Side-chain choices for a minibinder against a cupin type-2 domain-containing protein

The site on this cupin type-2 domain-containing protein poses a mixed chemical problem. Its strands present largely nonpolar side chains, while the surrounding loops mix prolines and other hydrophobic residues with serines, amides and charged groups. A binder has to cover the greasy surface while leaving the polar groups a hydrogen-bonding partner or access to water.

Target sequence: MPFHSQQESMMIRFTSVAASLLVFAGMSAHSETTPSAQMTVSETGSRATIAEPADHFTGRAYIDPLFSPVAPQRTGAAYVTFVPGARSDWHTHPLGQTLVVTSGTGWVQEWGQERKTVHAGDVIQCPPGVKHWHGATDKTTMVHMAIQESNEQGQNVNWLEKVSDAQYLQAGGH

Starting minibinder, 64 residues: SDYNQPLPSSFKSPEEAAAYFKKALKEDQGGGTLLTDEMIAEEYRKAPGDPEKLRRALFILQVL

Every gain, loss and neutral effect described here is a computational estimate, as is every structure.

In the starting model, most contacts come from the binder's third helix and C-terminus. Binder Phe59 rests on target Ile50, and binder Ile60 on target Ile50, Pro53 and Ile63. The backbone of binder Leu61 hydrogen-bonds to target Asn156, and binder Gln62 lies against target Ser68. Binder Val63 sits on target Ala78 and makes a backbone hydrogen bond to target Gln148, while the terminal Leu64 meets target Phe57, Ile63 and Val80. Elsewhere, binder Gln29, Gly32 and Leu34 engage the target loop from Pro69 to Arg74, and binder Met39 touches target Gly154.

Each mutant is compared with the parent, meaning the best design up to that point.

1. Q62F makes predicted affinity fall sharply. In the parent, binder Gln62 lies in the third helix against target Ser68, a small polar loop residue. With phenylalanine there, the binder cannot be placed reliably, so there are no new contacts to read. A plausible inference is that a rigid aromatic ring is a poor substitute for a flexible amide beside a hydroxyl group. Gln62 stays.

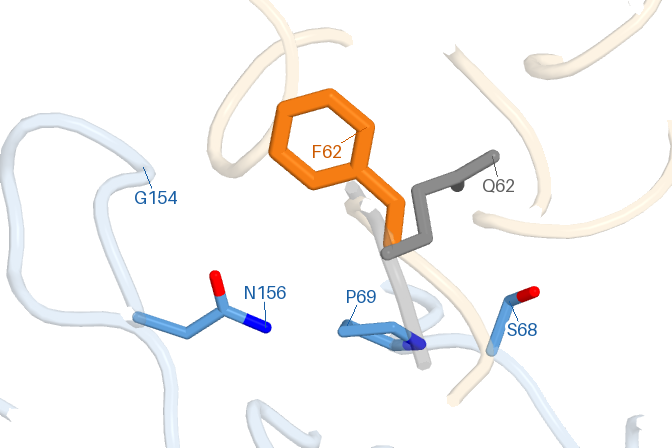
Q62F laid onto the parent's pose near target Ser68, Pro69 and Asn156, with the old side chain gray, the new one orange and target residues blue. The close-ups each come from a single predicted structure, whose polar contacts are dashed; only those that persist from model to model count as bonds in the text.

2. V63W gives a poorer predicted binder. Binder Val63 does two jobs in the parent, covering target Ala78 with its side chain and bonding to target Gln148 through its backbone. The tryptophan mutant has no dependable modelled complex. An indole probably needs more room than is available where the binder backbone comes this close to the target's strands, and the change is dropped.

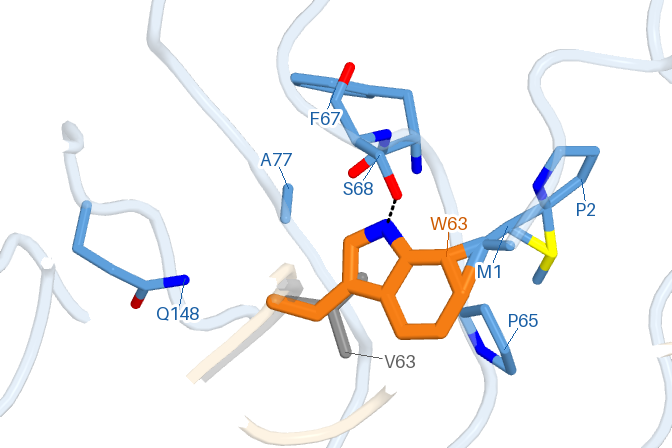
V63W with target residues including Pro65, Phe67, Ala77 and Gln148.

3. Y3W is predicted to be neutral. Binder Tyr3 belongs to the N-terminal loop, and neither it nor the tryptophan holds a consistent contact with the target, although the binder's placement shifts. A larger ring presumably offers little when it has no steady surface to lie against. The parent keeps its tyrosine.

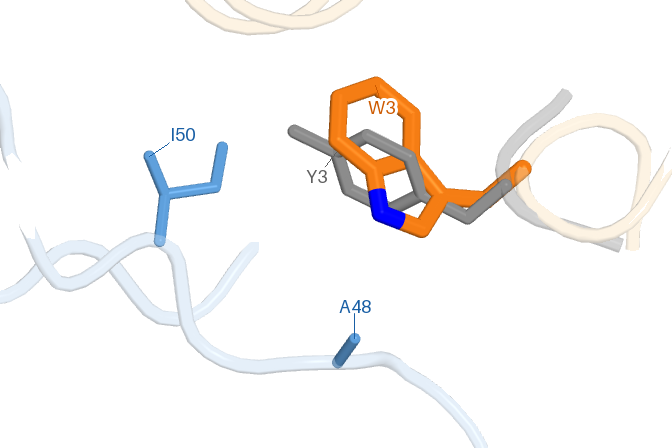
Y3W with target Ala48 and Ile50.

4. Q62L is expected to reduce affinity. The contact between binder Gln62 and target Ser68 gives way to a model too uncertain to interpret. Leucine is close to glutamine in size, so bulk alone is unlikely to explain both results at this position. Leucine and phenylalanine both lack the amide, which suggests that this spot prefers a polar side chain, even though no hydrogen bond is assigned to Gln62. Glutamine is retained.

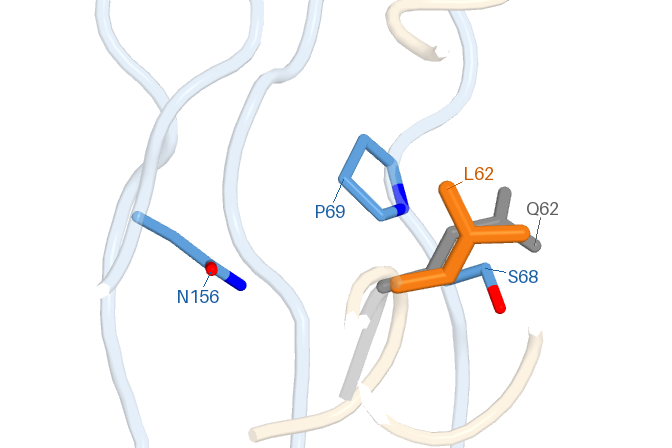
Q62L beside target Ser68, Pro69 and Asn156.

5. G31P/V63I is predicted to be strongly deleterious. In the parent, binder Gly31 only grazes target Val70 from a loop, while binder Val63 contacts target Ala78 and Gln148. No reliable arrangement emerges for the double mutant. Proline restricts a backbone that glycine leaves free, and isoleucine adds a carbon at a possibly tight position. Either could be responsible, and neither is tested alone or carried forward.

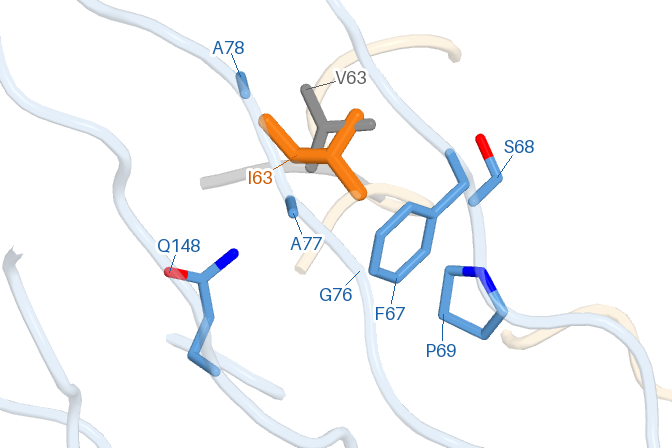
The V63I change, with the mutant laid onto the parent's pose, among target Phe67, Ala77, Ala78 and Gln148.

6. With V63A, predicted affinity falls. Alanine removes the two methyl groups with which binder Val63 can cover target Ala78, and the binder's position becomes uncertain. The backbone could in principle still bond to target Gln148, so the side chain appears to matter in its own right. Since tryptophan also does worse, the likely requirement is a nonpolar group of about valine's size. The starting design remains the parent.

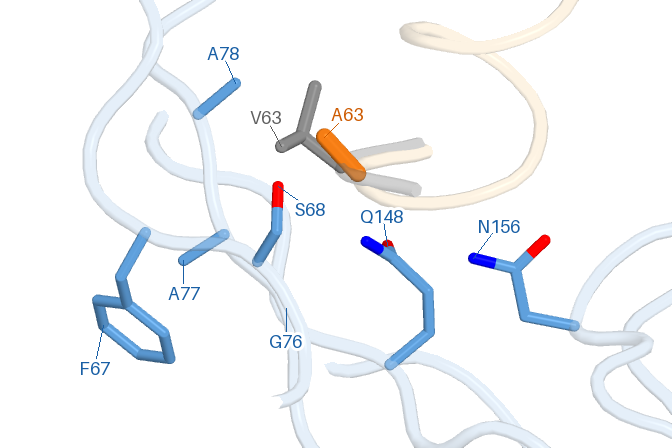
V63A with target Gly76, Ala77, Ala78 and Gln148.

7. G32E yields a better predicted binder. Binder Gly32, in the loop after the first helix, shares a backbone-to-backbone hydrogen bond with target Ala71. In the mutant the binder shifts, and Glu32 only brushes target Pro69, Val70 and Ala71. These lighter contacts do not explain the gain. One possibility is that replacing glycine makes the loop less floppy and so cheaper to order. This mutant becomes the parent.

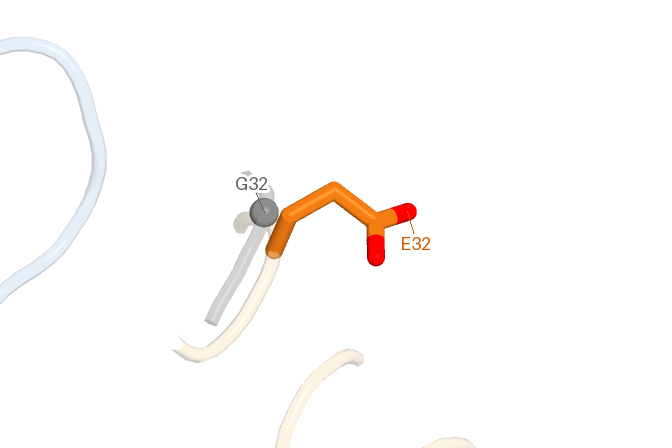
G32E, with no target residue near enough to be drawn.

8. R56K leaves predicted affinity essentially unchanged. Arginine and lysine at this position in the binder's third helix both lean on target Ile50. Each carries a positive charge at the end of a hydrocarbon stem, and the stem is probably what matters to an isoleucine. The parent keeps Arg56.

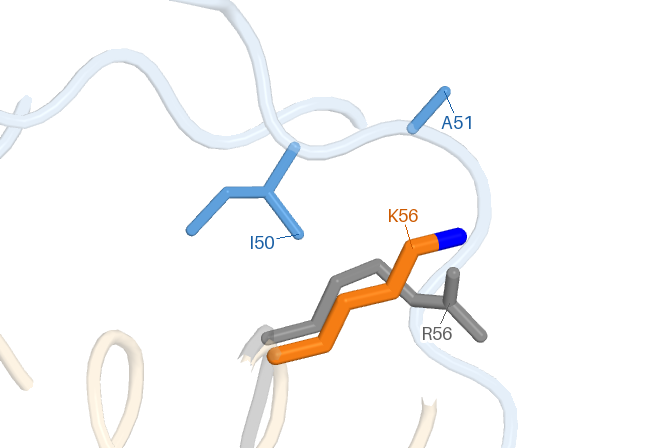
R56K next to target Ile50 and Ala51.

9. R56K/L61R is expected to enhance affinity. Binder Lys56 preserves the contact with target Ile50, and binder Arg61 makes the same backbone hydrogen bond to target Asn156 that leucine does. Because R56K alone is neutral, the gain points to L61R, possibly in cooperation with the lysine. The unchanged contacts offer no reason, though a charged side chain may suit a position that engages the target through its backbone. Both changes are carried forward with G32E.

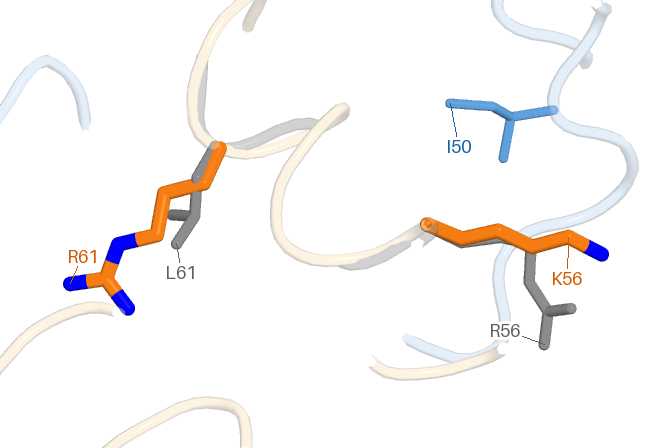
L61R and R56K, shown with target Ile50.

10. K56V/L64W is a far poorer predicted binder. The parent has binder Lys56 on target Ile50 and binder Leu64 against target Phe57, Ile63 and Val80, whereas the mutant has no trustworthy placement. Tryptophan may overfill that hydrophobic patch. Valine, for its part, is shorter than lysine and less comfortable in a helix. The two effects cannot be separated, and both changes are discarded.

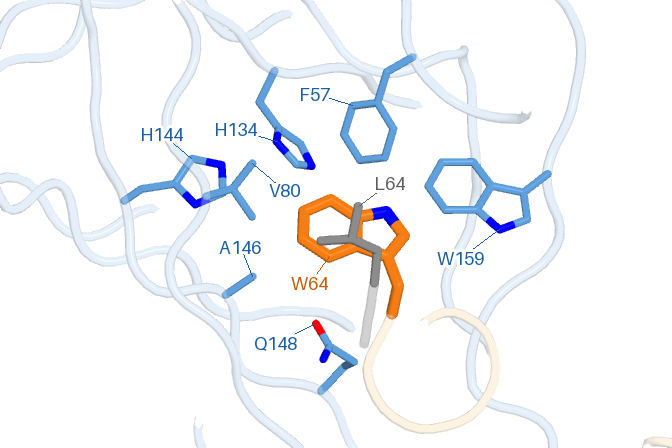
The L64W change among target Phe57, Val80, Ala146 and Trp159.

11. D2S/N4H has no appreciable effect on predicted affinity. Binder position 2 makes no lasting contact as either aspartate or serine. Binder Asn4 skims target Ala48, and histidine skims both Ser46 and Ala48 of the target. Such glancing encounters from a terminal loop probably bury too little surface to matter, and the parent is unchanged.

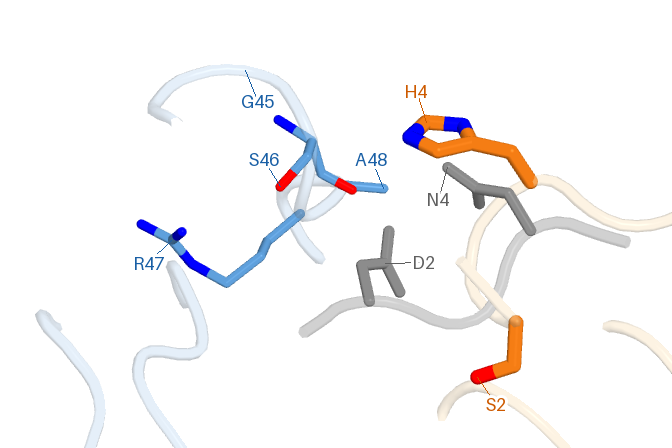
D2S/N4H, with the parent binder laid onto the new pose, near target Ser46, Arg47 and Ala48.

12. For I60K/R61N, predicted affinity falls steeply. Binder Ile60 normally nestles against target Ile50, Pro53 and Ile63, and the backbone of binder Arg61 bonds to target Asn156. The mutant complex is too uncertain to show what replaces these contacts. Putting a lysine charge among nonpolar residues is the obvious chemical suspect, but asparagine is also a weak helix former, so the loss cannot be assigned to one change. Neither is kept.

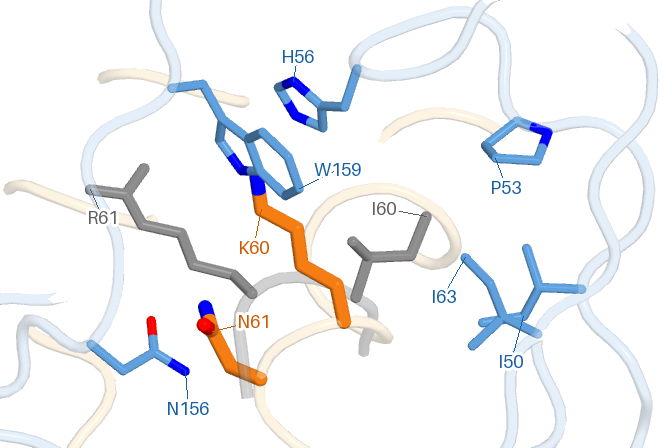
I60K/R61N laid onto the parent's pose, with target Ile50, Pro53, Ile63 and Asn156.

13. L64F is predicted to be deleterious. Binder Phe64 keeps leucine's contacts with target Ile63 and Val80, loses target Phe57, and picks up target Ala78 and Ala146. The binder also moves. Its Phe59 settles onto target Ile50 and Pro65, and its Gln62 gains a backbone hydrogen bond to target Asn156, but its Val63 comes off target Ala78. The ring seems to displace its own neighbour, and the added contacts apparently do not repay the loss of the original fit. Leu64 stays.

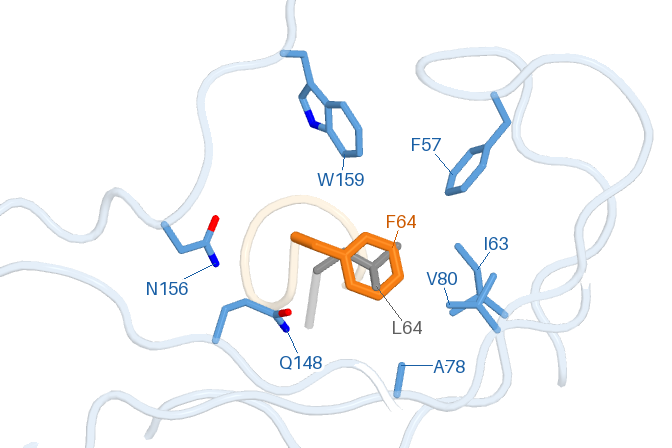
L64F with target Phe57, Ile63, Ala78 and Val80.

14. With F59I, predicted affinity rises. In the current parent, binder Phe59 has only marginal contact with target Ile50, less than in the starting model. Isoleucine, with a shift in the binder's placement, sits against both Ile50 and Pro65 of the target. A compact branched side chain seems to fit these aliphatic partners better than a flat ring does, so the smaller residue makes the fuller contact. F59I joins the parent.

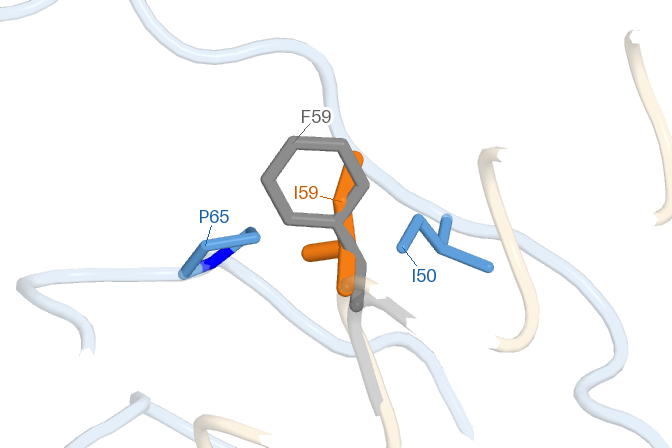
F59I alongside target Ile50 and Pro65.

15. E32K is neither a better nor a poorer predicted binder. In the model of this parent, binder Glu32 has the backbone-to-backbone hydrogen bond with target Ala71 first seen with glycine, and lysine keeps it despite some movement of the binder. Tolerance of a charge reversal suggests that the earlier benefit of G32E owes little to its negative charge. Glu32 is retained.

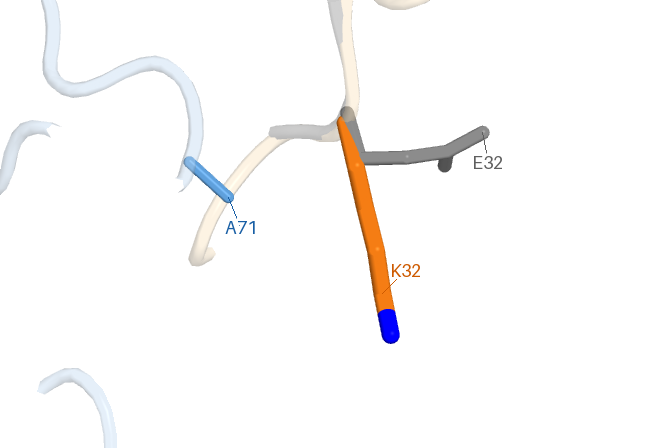
E32K beside target Ala71.

16. D2F/N4D is predicted to be beneficial. Neither position in the binder's N-terminal loop has a persistent target contact in this parent or in the mutant. The binder repositions, however, and the intervening Tyr3 comes to rest on target Pro65. The gain may therefore be indirect, with the new neighbours favouring a loop shape that presents the tyrosine. Their individual contributions are unknown, and both changes are kept.

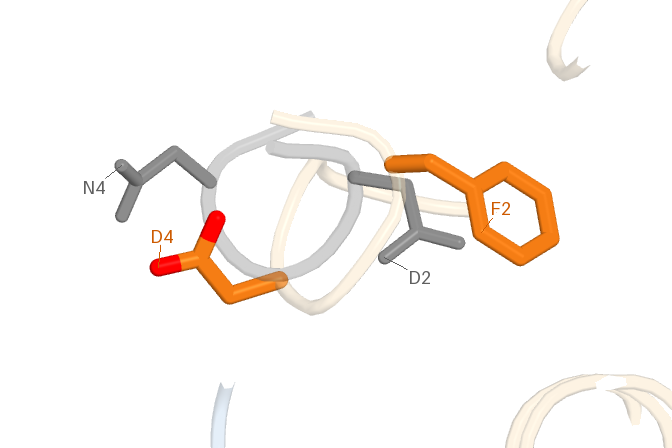
N4D and D2F, with no target residue close enough to appear.

The best design overall is mutant 16, which carries D2F/N4D/G32E/R56K/F59I/L61R. It is a far better predicted binder than the starting design, and its interface is modelled with confidence.

Final sequence: SFYDQPLPSSFKSPEEAAAYFKKALKEDQGGETLLTDEMIAEEYRKAPGDPEKLRKALIIRQVL

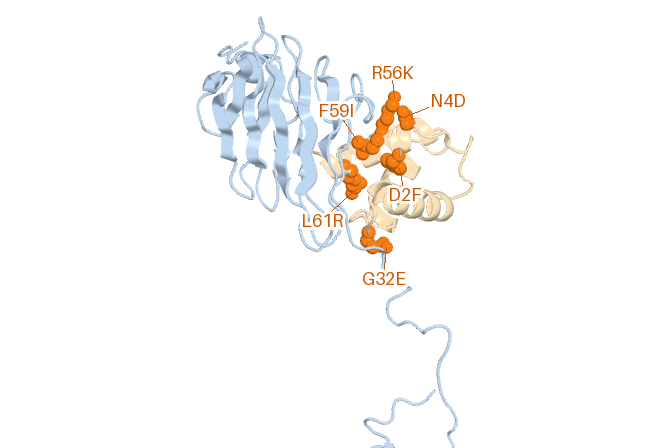
The whole final complex, with the target pale blue, the binder pale orange and the side chains that differ from the start as orange spheres.

For this target, the predictions favour a core of moderately sized aliphatic side chains at the binder's C-terminal end. Binder Ile59 and Ile60 together cover target Ile50, Pro53, Ile63 and Pro65. Binder Val63 fits over target Ala78, and binder Leu64 reaches target Phe57, Ile63 and Val80. Beside this core they favour polar residues on the binder: lysine or arginine at 56, arginine over leucine at 61, and glutamine at 62 against target Ser68.

Backbone hydrogen bonds from binder positions 32, 61 and 63 reach target Ala71, Asn156 and Gln148, respectively, and position 32 accepts either charge. Binder Gln29, Leu34 and Met39 line the target's loops, though their preferences are untested. With Phe2 and Asp4 in the binder, its Tyr3 lies on target Arg47 and Pro65, and its Ser1 hydrogen-bonds to the backbone of target Ser46.

The predictions argue against hydrophobic replacements at binder position 62, much larger or smaller residues at 63, and aromatic rings in place of Ile59 or Leu64. Proline at 31, valine at 56, lysine at 60, asparagine at 61 and isoleucine at 63 also deserve caution, although each is seen only in a double mutant.